User: The target is a SnoaL-like domain-containing protein from leotiomyceta.

Target sequence: MGSAHPPKEDSIVAFEQVLPELKKTLVHLRHDYNKHEPEYFAAVENLSDHDLVGFSADNFESVRAATSAYGIHLFGKLRIPAMSDPSGPAYVHFRIFIGGGDEPPKLHCIHTEERDDPSGGKTYKAIFTKDDELEWFDT

Starting binder: NPPVFVLTEEQGARMSIKRLRRMAALIDEAMSNGDLSEEERRNYELAKKELQEAIAEKEAEEAKKAKQ

Reply: All structures and binding changes here are computed predictions, not measurements.

User: Binder loop residue F5 rests on target Y70 and G71, and M23 in helix 2 on target I72 and I98. Does F5L/M23K improve binding, or is it a liability?

Reply: It's a predicted liability, with no reliable placement on the target. Burying lysine against two isoleucines may be the cost, though neither mutation is isolated.

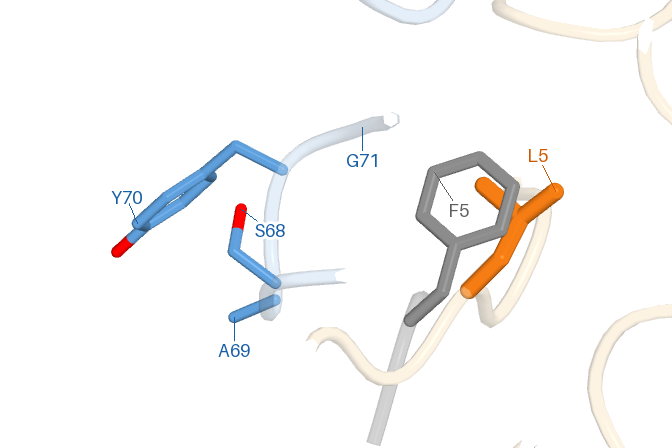
F5L overlaid on the earlier pose near target Y70 and G71, with the old side chain gray, the new orange and the target blue. Throughout, dashed lines are the polar contacts of just the one model drawn; the text goes by what most predictions agree on, which may be fewer bonds.

User: R19 in helix 2 hydrogen-bonds to the target backbone at G99, G101 and E103. Does R19K bind better or worse?

Reply: Far better, as modelled, so it becomes the running best. Lysine keeps the same partners and charge; the contacts don't explain the gain.

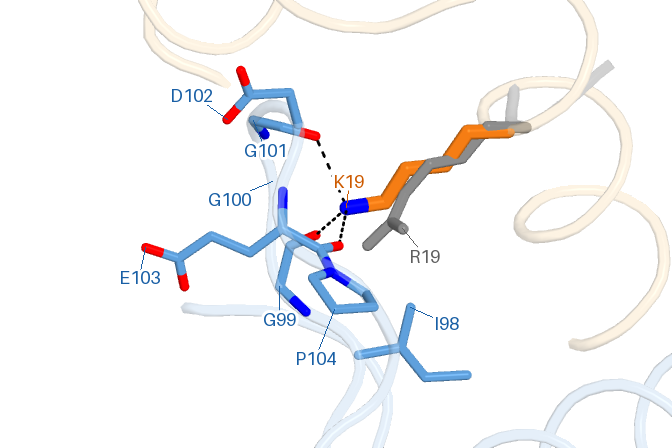
R19K beside target G99, G101 and E103.

User: Loop residue N33 grazes target S3, and Y44 in helix 3 meets target T67. Is N33Y/Y44I likely to strengthen binding?

Reply: No, predicted binding falls sharply. Y33 reaches target H5, P6 and K8, and I44 retains target T67. Helix 2 loses contacts with target I72 and A65, suggesting disturbed packing.

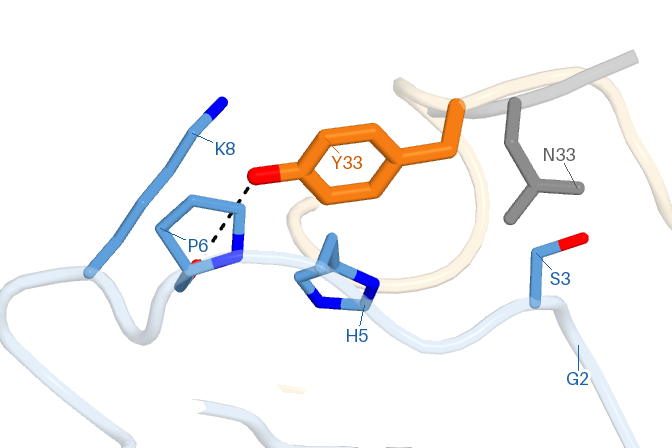
N33Y near target H5, P6 and K8.

User: Loop residue M15 lies against target G100 and G101. Would skipping M15Y mean missing a better binder?

Reply: No, this candidate is predicted to be far worse. Its placement is too uncertain to show why.

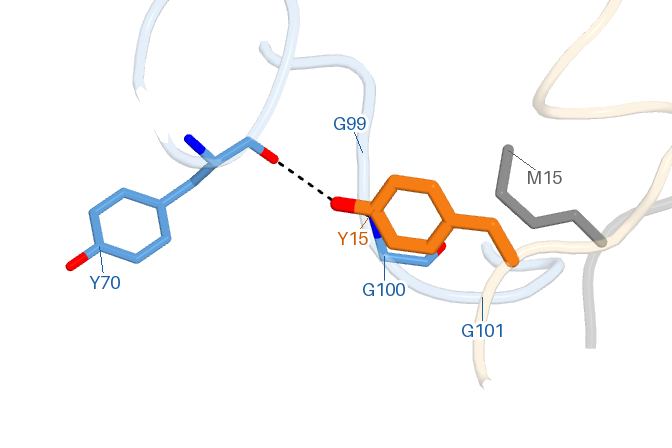
M15Y near target G100 and G101.

User: Loop residue P3 touches target S68. True or false: P3G strengthens binding.

Reply: True in the prediction, and it carries forward. G3 hydrogen-bonds through its backbone to target T67, while binder P2 gains target W136. Replacing proline frees a backbone NH and adds flexibility, probably allowing this pairing.

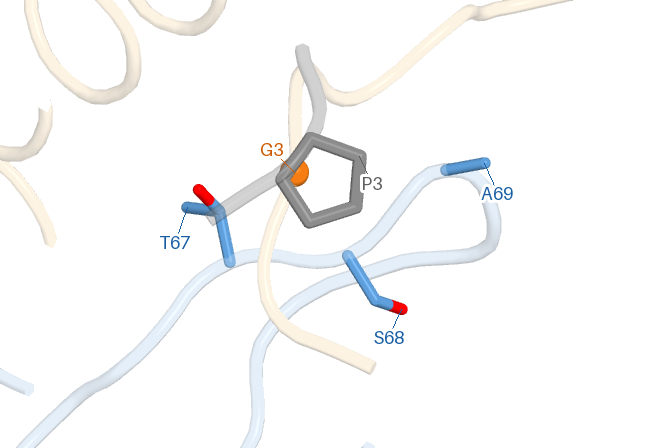
P3G beside target T67 and S68.

User: Binder N33 now touches target H5, and E40 in helix 3 bonds to target M1's backbone. Does N33H/E40D help or hurt?

Reply: Neither; predicted binding holds steady, so the running best stays. Both replacements preserve their contacts, which may explain it.

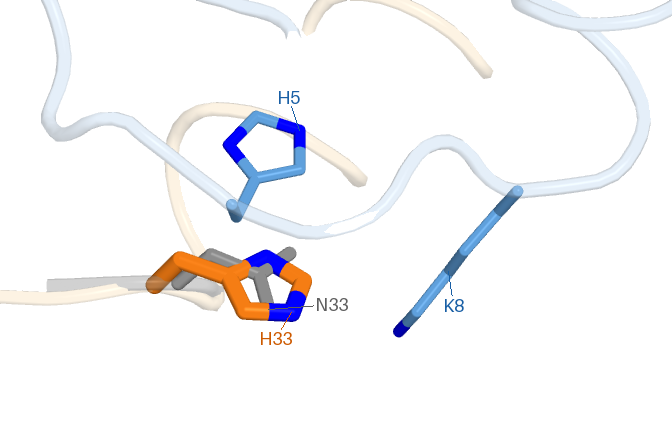
N33H near target H5 and K8.

User: Loop residue L7 only brushes target G100. Is L7R better or worse than the running best?

Reply: Much worse, by prediction. Arginine finds no lasting partner, but the contacts don't account for so large a drop.

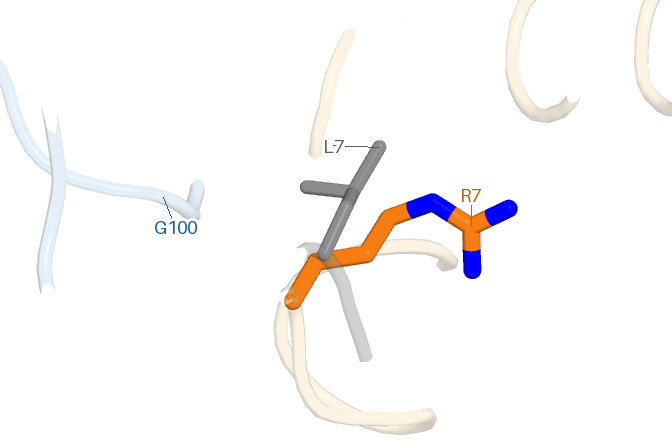
L7R near target G100.

User: Binder F5 contacts target S68, Y70 and G71, and Q11 in helix 1 meets target G100 and G101. Is F5Q/Q11E likely to strengthen binding?

Reply: No, it's expected to weaken it greatly. Both residues merely skim the target, and binder P2 and G3 lose their contacts. Polar glutamine may anchor that segment poorly, though Q11E could contribute.

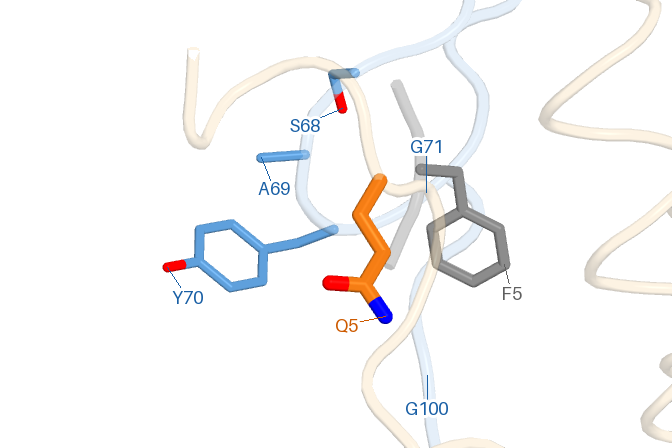
F5Q near target S68, Y70 and G71.

User: In helix 2, K19 bonds to the backbone of target G99, G101 and E103, and R22 touches target V13. Would dropping K19Q/R22K lose a better binder?

Reply: No, modelled binding declines steeply. Q19 keeps only the bond to target G99, and K22 hardly reaches the target. Losing the charge at 19 is one plausible cause.

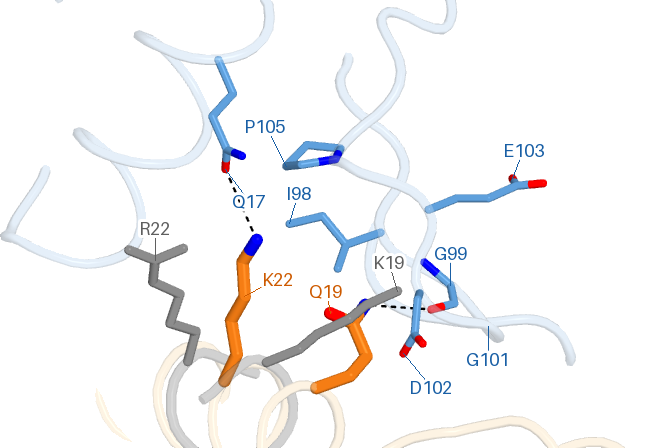
K19Q/R22K near target Q17, G99, G101 and E103.

User: Starting from those same lysine bonds, true or false: K19D strengthens binding.

Reply: False; predicted binding is far weaker. D19 just grazes target G101. A short, negative side chain probably cannot satisfy the backbone carbonyls that suit lysine.

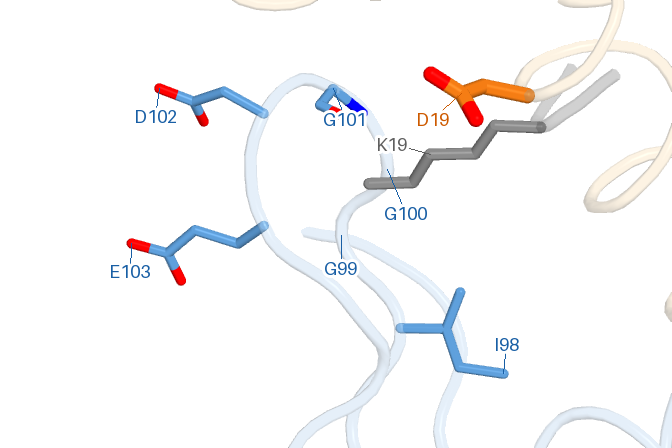
K19D near target G99, G101 and E103.

User: Loop residue L36 skims target G2, and binder E40 holds target M1. Is L36N/E40D an improvement or a liability?

Reply: A predicted improvement, and both carry forward. N36 hydrogen-bonds to target S3's backbone, while D40 keeps target M1 and adds G2. The earlier E40D candidate is neutral, hinting that asparagine's bond matters, but neither mutation is tested alone.

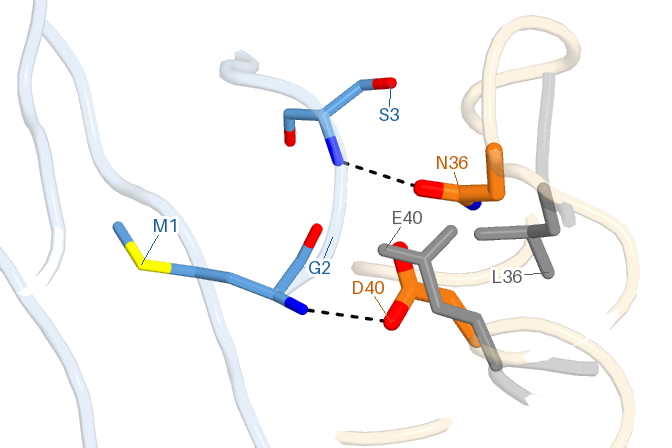
L36N/E40D beside target M1, G2 and S3.

User: Binder M15 still rests on target G100 and G101, and loop residue D35 bonds through its backbone to target S3. Does M15Y/D35G bind better or worse?

Reply: Better, as computed, making it the running best. Y15 lies against target G99 and G101 and bonds to the backbone of G100 and G101. Binder R14 and S16 gain hydrogen bonds to target D102, while G35 loses its bond. M15Y alone fares badly on an earlier design, so its effect seems to depend on D35G or the intervening mutations.

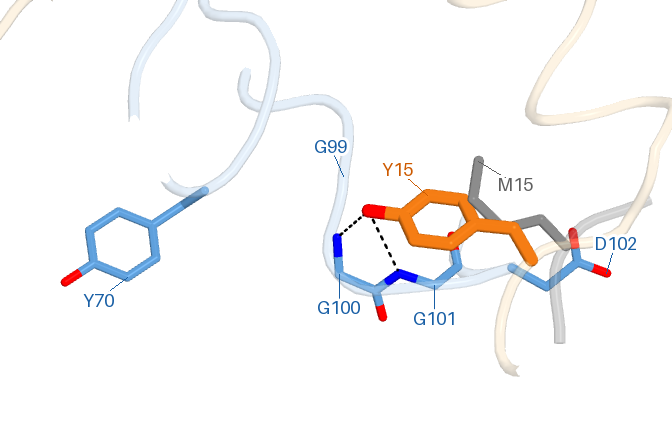
M15Y beside target G99 through D102.

User: Binder K19 bonds to target G101 and E103, and L26 in helix 2 sits against target D10, I72 and I98. Is K19A/L26V likely to strengthen binding?

Reply: No, it's predicted to weaken it. A19 loses those bonds, and V26 trades target I72 for L74. The missing amine is a likely factor, though valine may contribute.

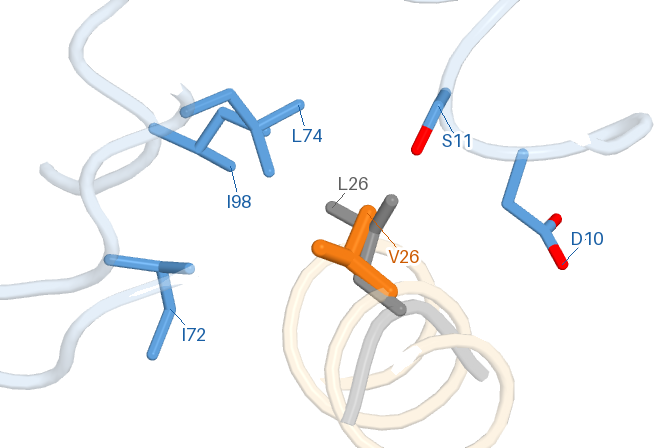
L26V among target D10, I72, L74 and I98.

User: Binder F5 covers target Y70 and G71, and S32 in helix 2 bonds to target K8. Would omitting F5N/S32D sacrifice a better binder?

Reply: No, predicted binding drops heavily. N5 pairs with target A69's backbone, binder P2 leaves target W136, and D32 loses the bond to target K8. The binder's N-terminal segment may shift without a hydrophobic anchor.

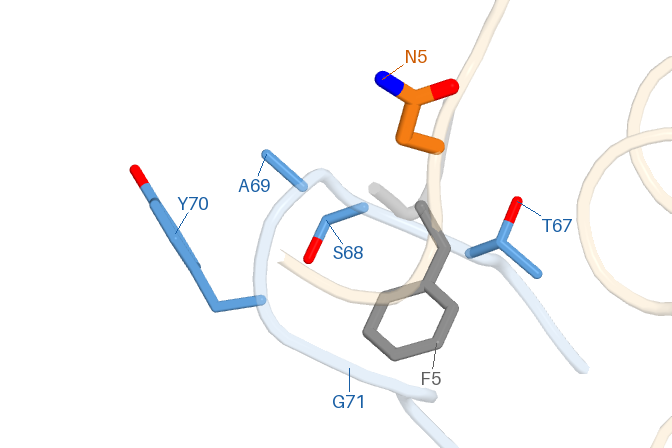
F5N near target A69, Y70 and G71.

User: Binder L26 nestles against target D10, I72 and I98. True or false: L26F strengthens binding.

Reply: False; it's modelled as much weaker. The ring adds target A14 and L74, but binder M23 loses target I98 and binder R14 and Y15 each lose a hydrogen bond. Its bulk probably displaces neighbours.

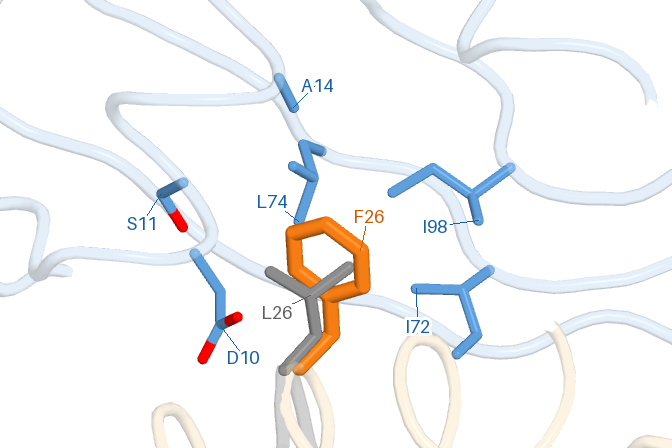
L26F among target A14, I72, L74 and I98.

User: With binder F5 on target Y70 and G71, does F5L alone help or hurt?

Reply: Neither; it's predicted to be neutral and isn't kept. Leucine touches target G71 and pairs with target S68's backbone, so a ring seems unnecessary. This points toward M23K as the first candidate's problem, although the background differs.

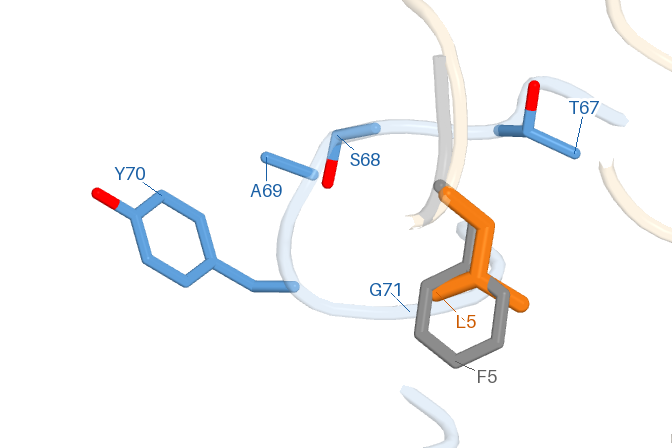
F5L beside target S68 and G71.

User: R14 in helix 1 pairs backbone to backbone with target D102. Does R14K bind better or worse?

Reply: About the same, as modelled, so R14 stays. The bond persists, presumably because it doesn't involve the side chain.

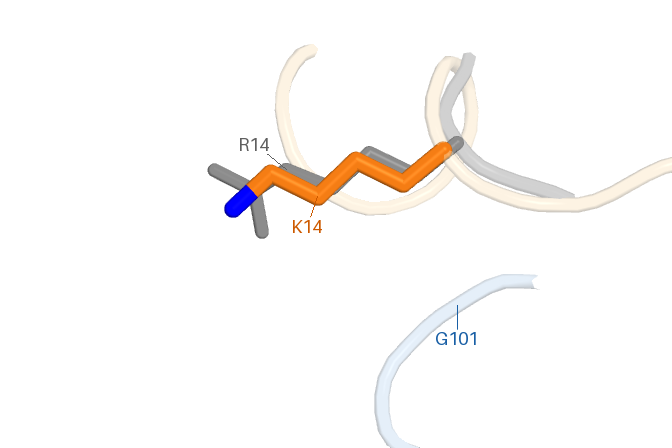
R14K near target G101.

User: The binder's terminal N1 brushes target T67, S68 and W136, and loop residue N36 bonds to target S3. Is N1V/N36Q likely to strengthen binding?

Reply: No, expected binding weakens. V1 remains peripheral and Q36 has no stable partner; glutamine may be too long for asparagine's bonding geometry.

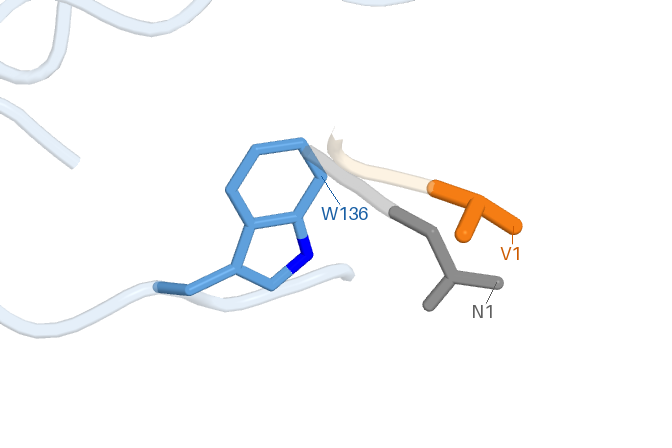
N1V near target W136.

User: A30 in helix 2 scarcely reaches target H5 and A65. Would leaving out A30V mean missing a better binder?

Reply: No, predicted binding is essentially unchanged. Valine meets target A65, but binder E29 loses target H5, perhaps cancelling the gain.

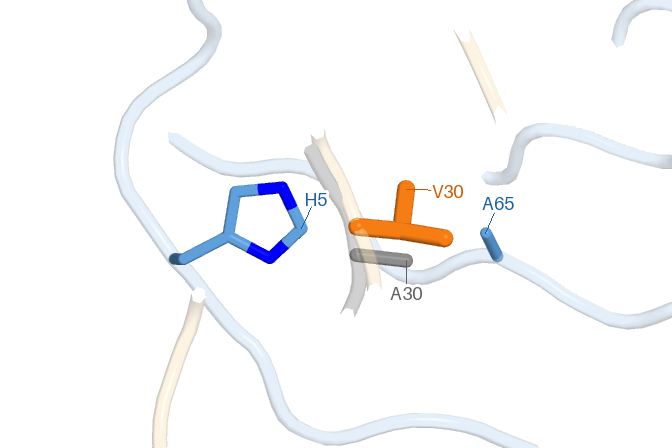
A30V near target H5 and A65.

User: Which design is best overall?

Reply: The one carrying P3G/M15Y/R19K/D35G/L36N/E40D, which has a confidently modelled interface and is predicted to bind far better than the start.

Final sequence: NPGVFVLTEEQGARYSIKKLRRMAALIDEAMSNGGNSEEDRRNYELAKKELQEAIAEKEAEEAKKAKQ

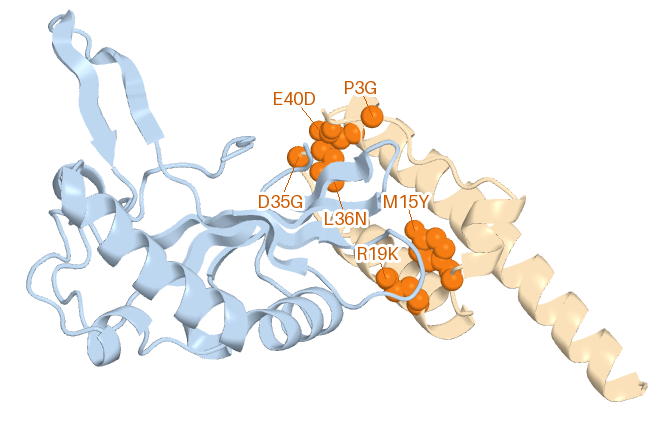
The final complex, with the target pale blue, the binder pale orange and mutated side chains as orange spheres.

User: What does this target want from a binder?

Reply: The predictions favor lysine at binder position 19, donating hydrogen bonds to the target's G99 to E103 loop. Binder S16 and Y15 also hold that loop, though tyrosine is favored only in the later design alongside G35. Hydrophobic M23, L26 and I27 cover the patch around target I72 and I98.

At the edges, they favor glycine at 3 for backbone pairing with target T67, phenylalanine or leucine at 5 against target G71, and the short, polar N36 and D40 together at the target's N-terminus.

They argue against aspartate at 19, phenylalanine at 26 and arginine at 7. Less certainly, because the mutations come paired, they disfavor neutral residues at 19, polar ones at 5, lysine at 23 and glutamine at 36.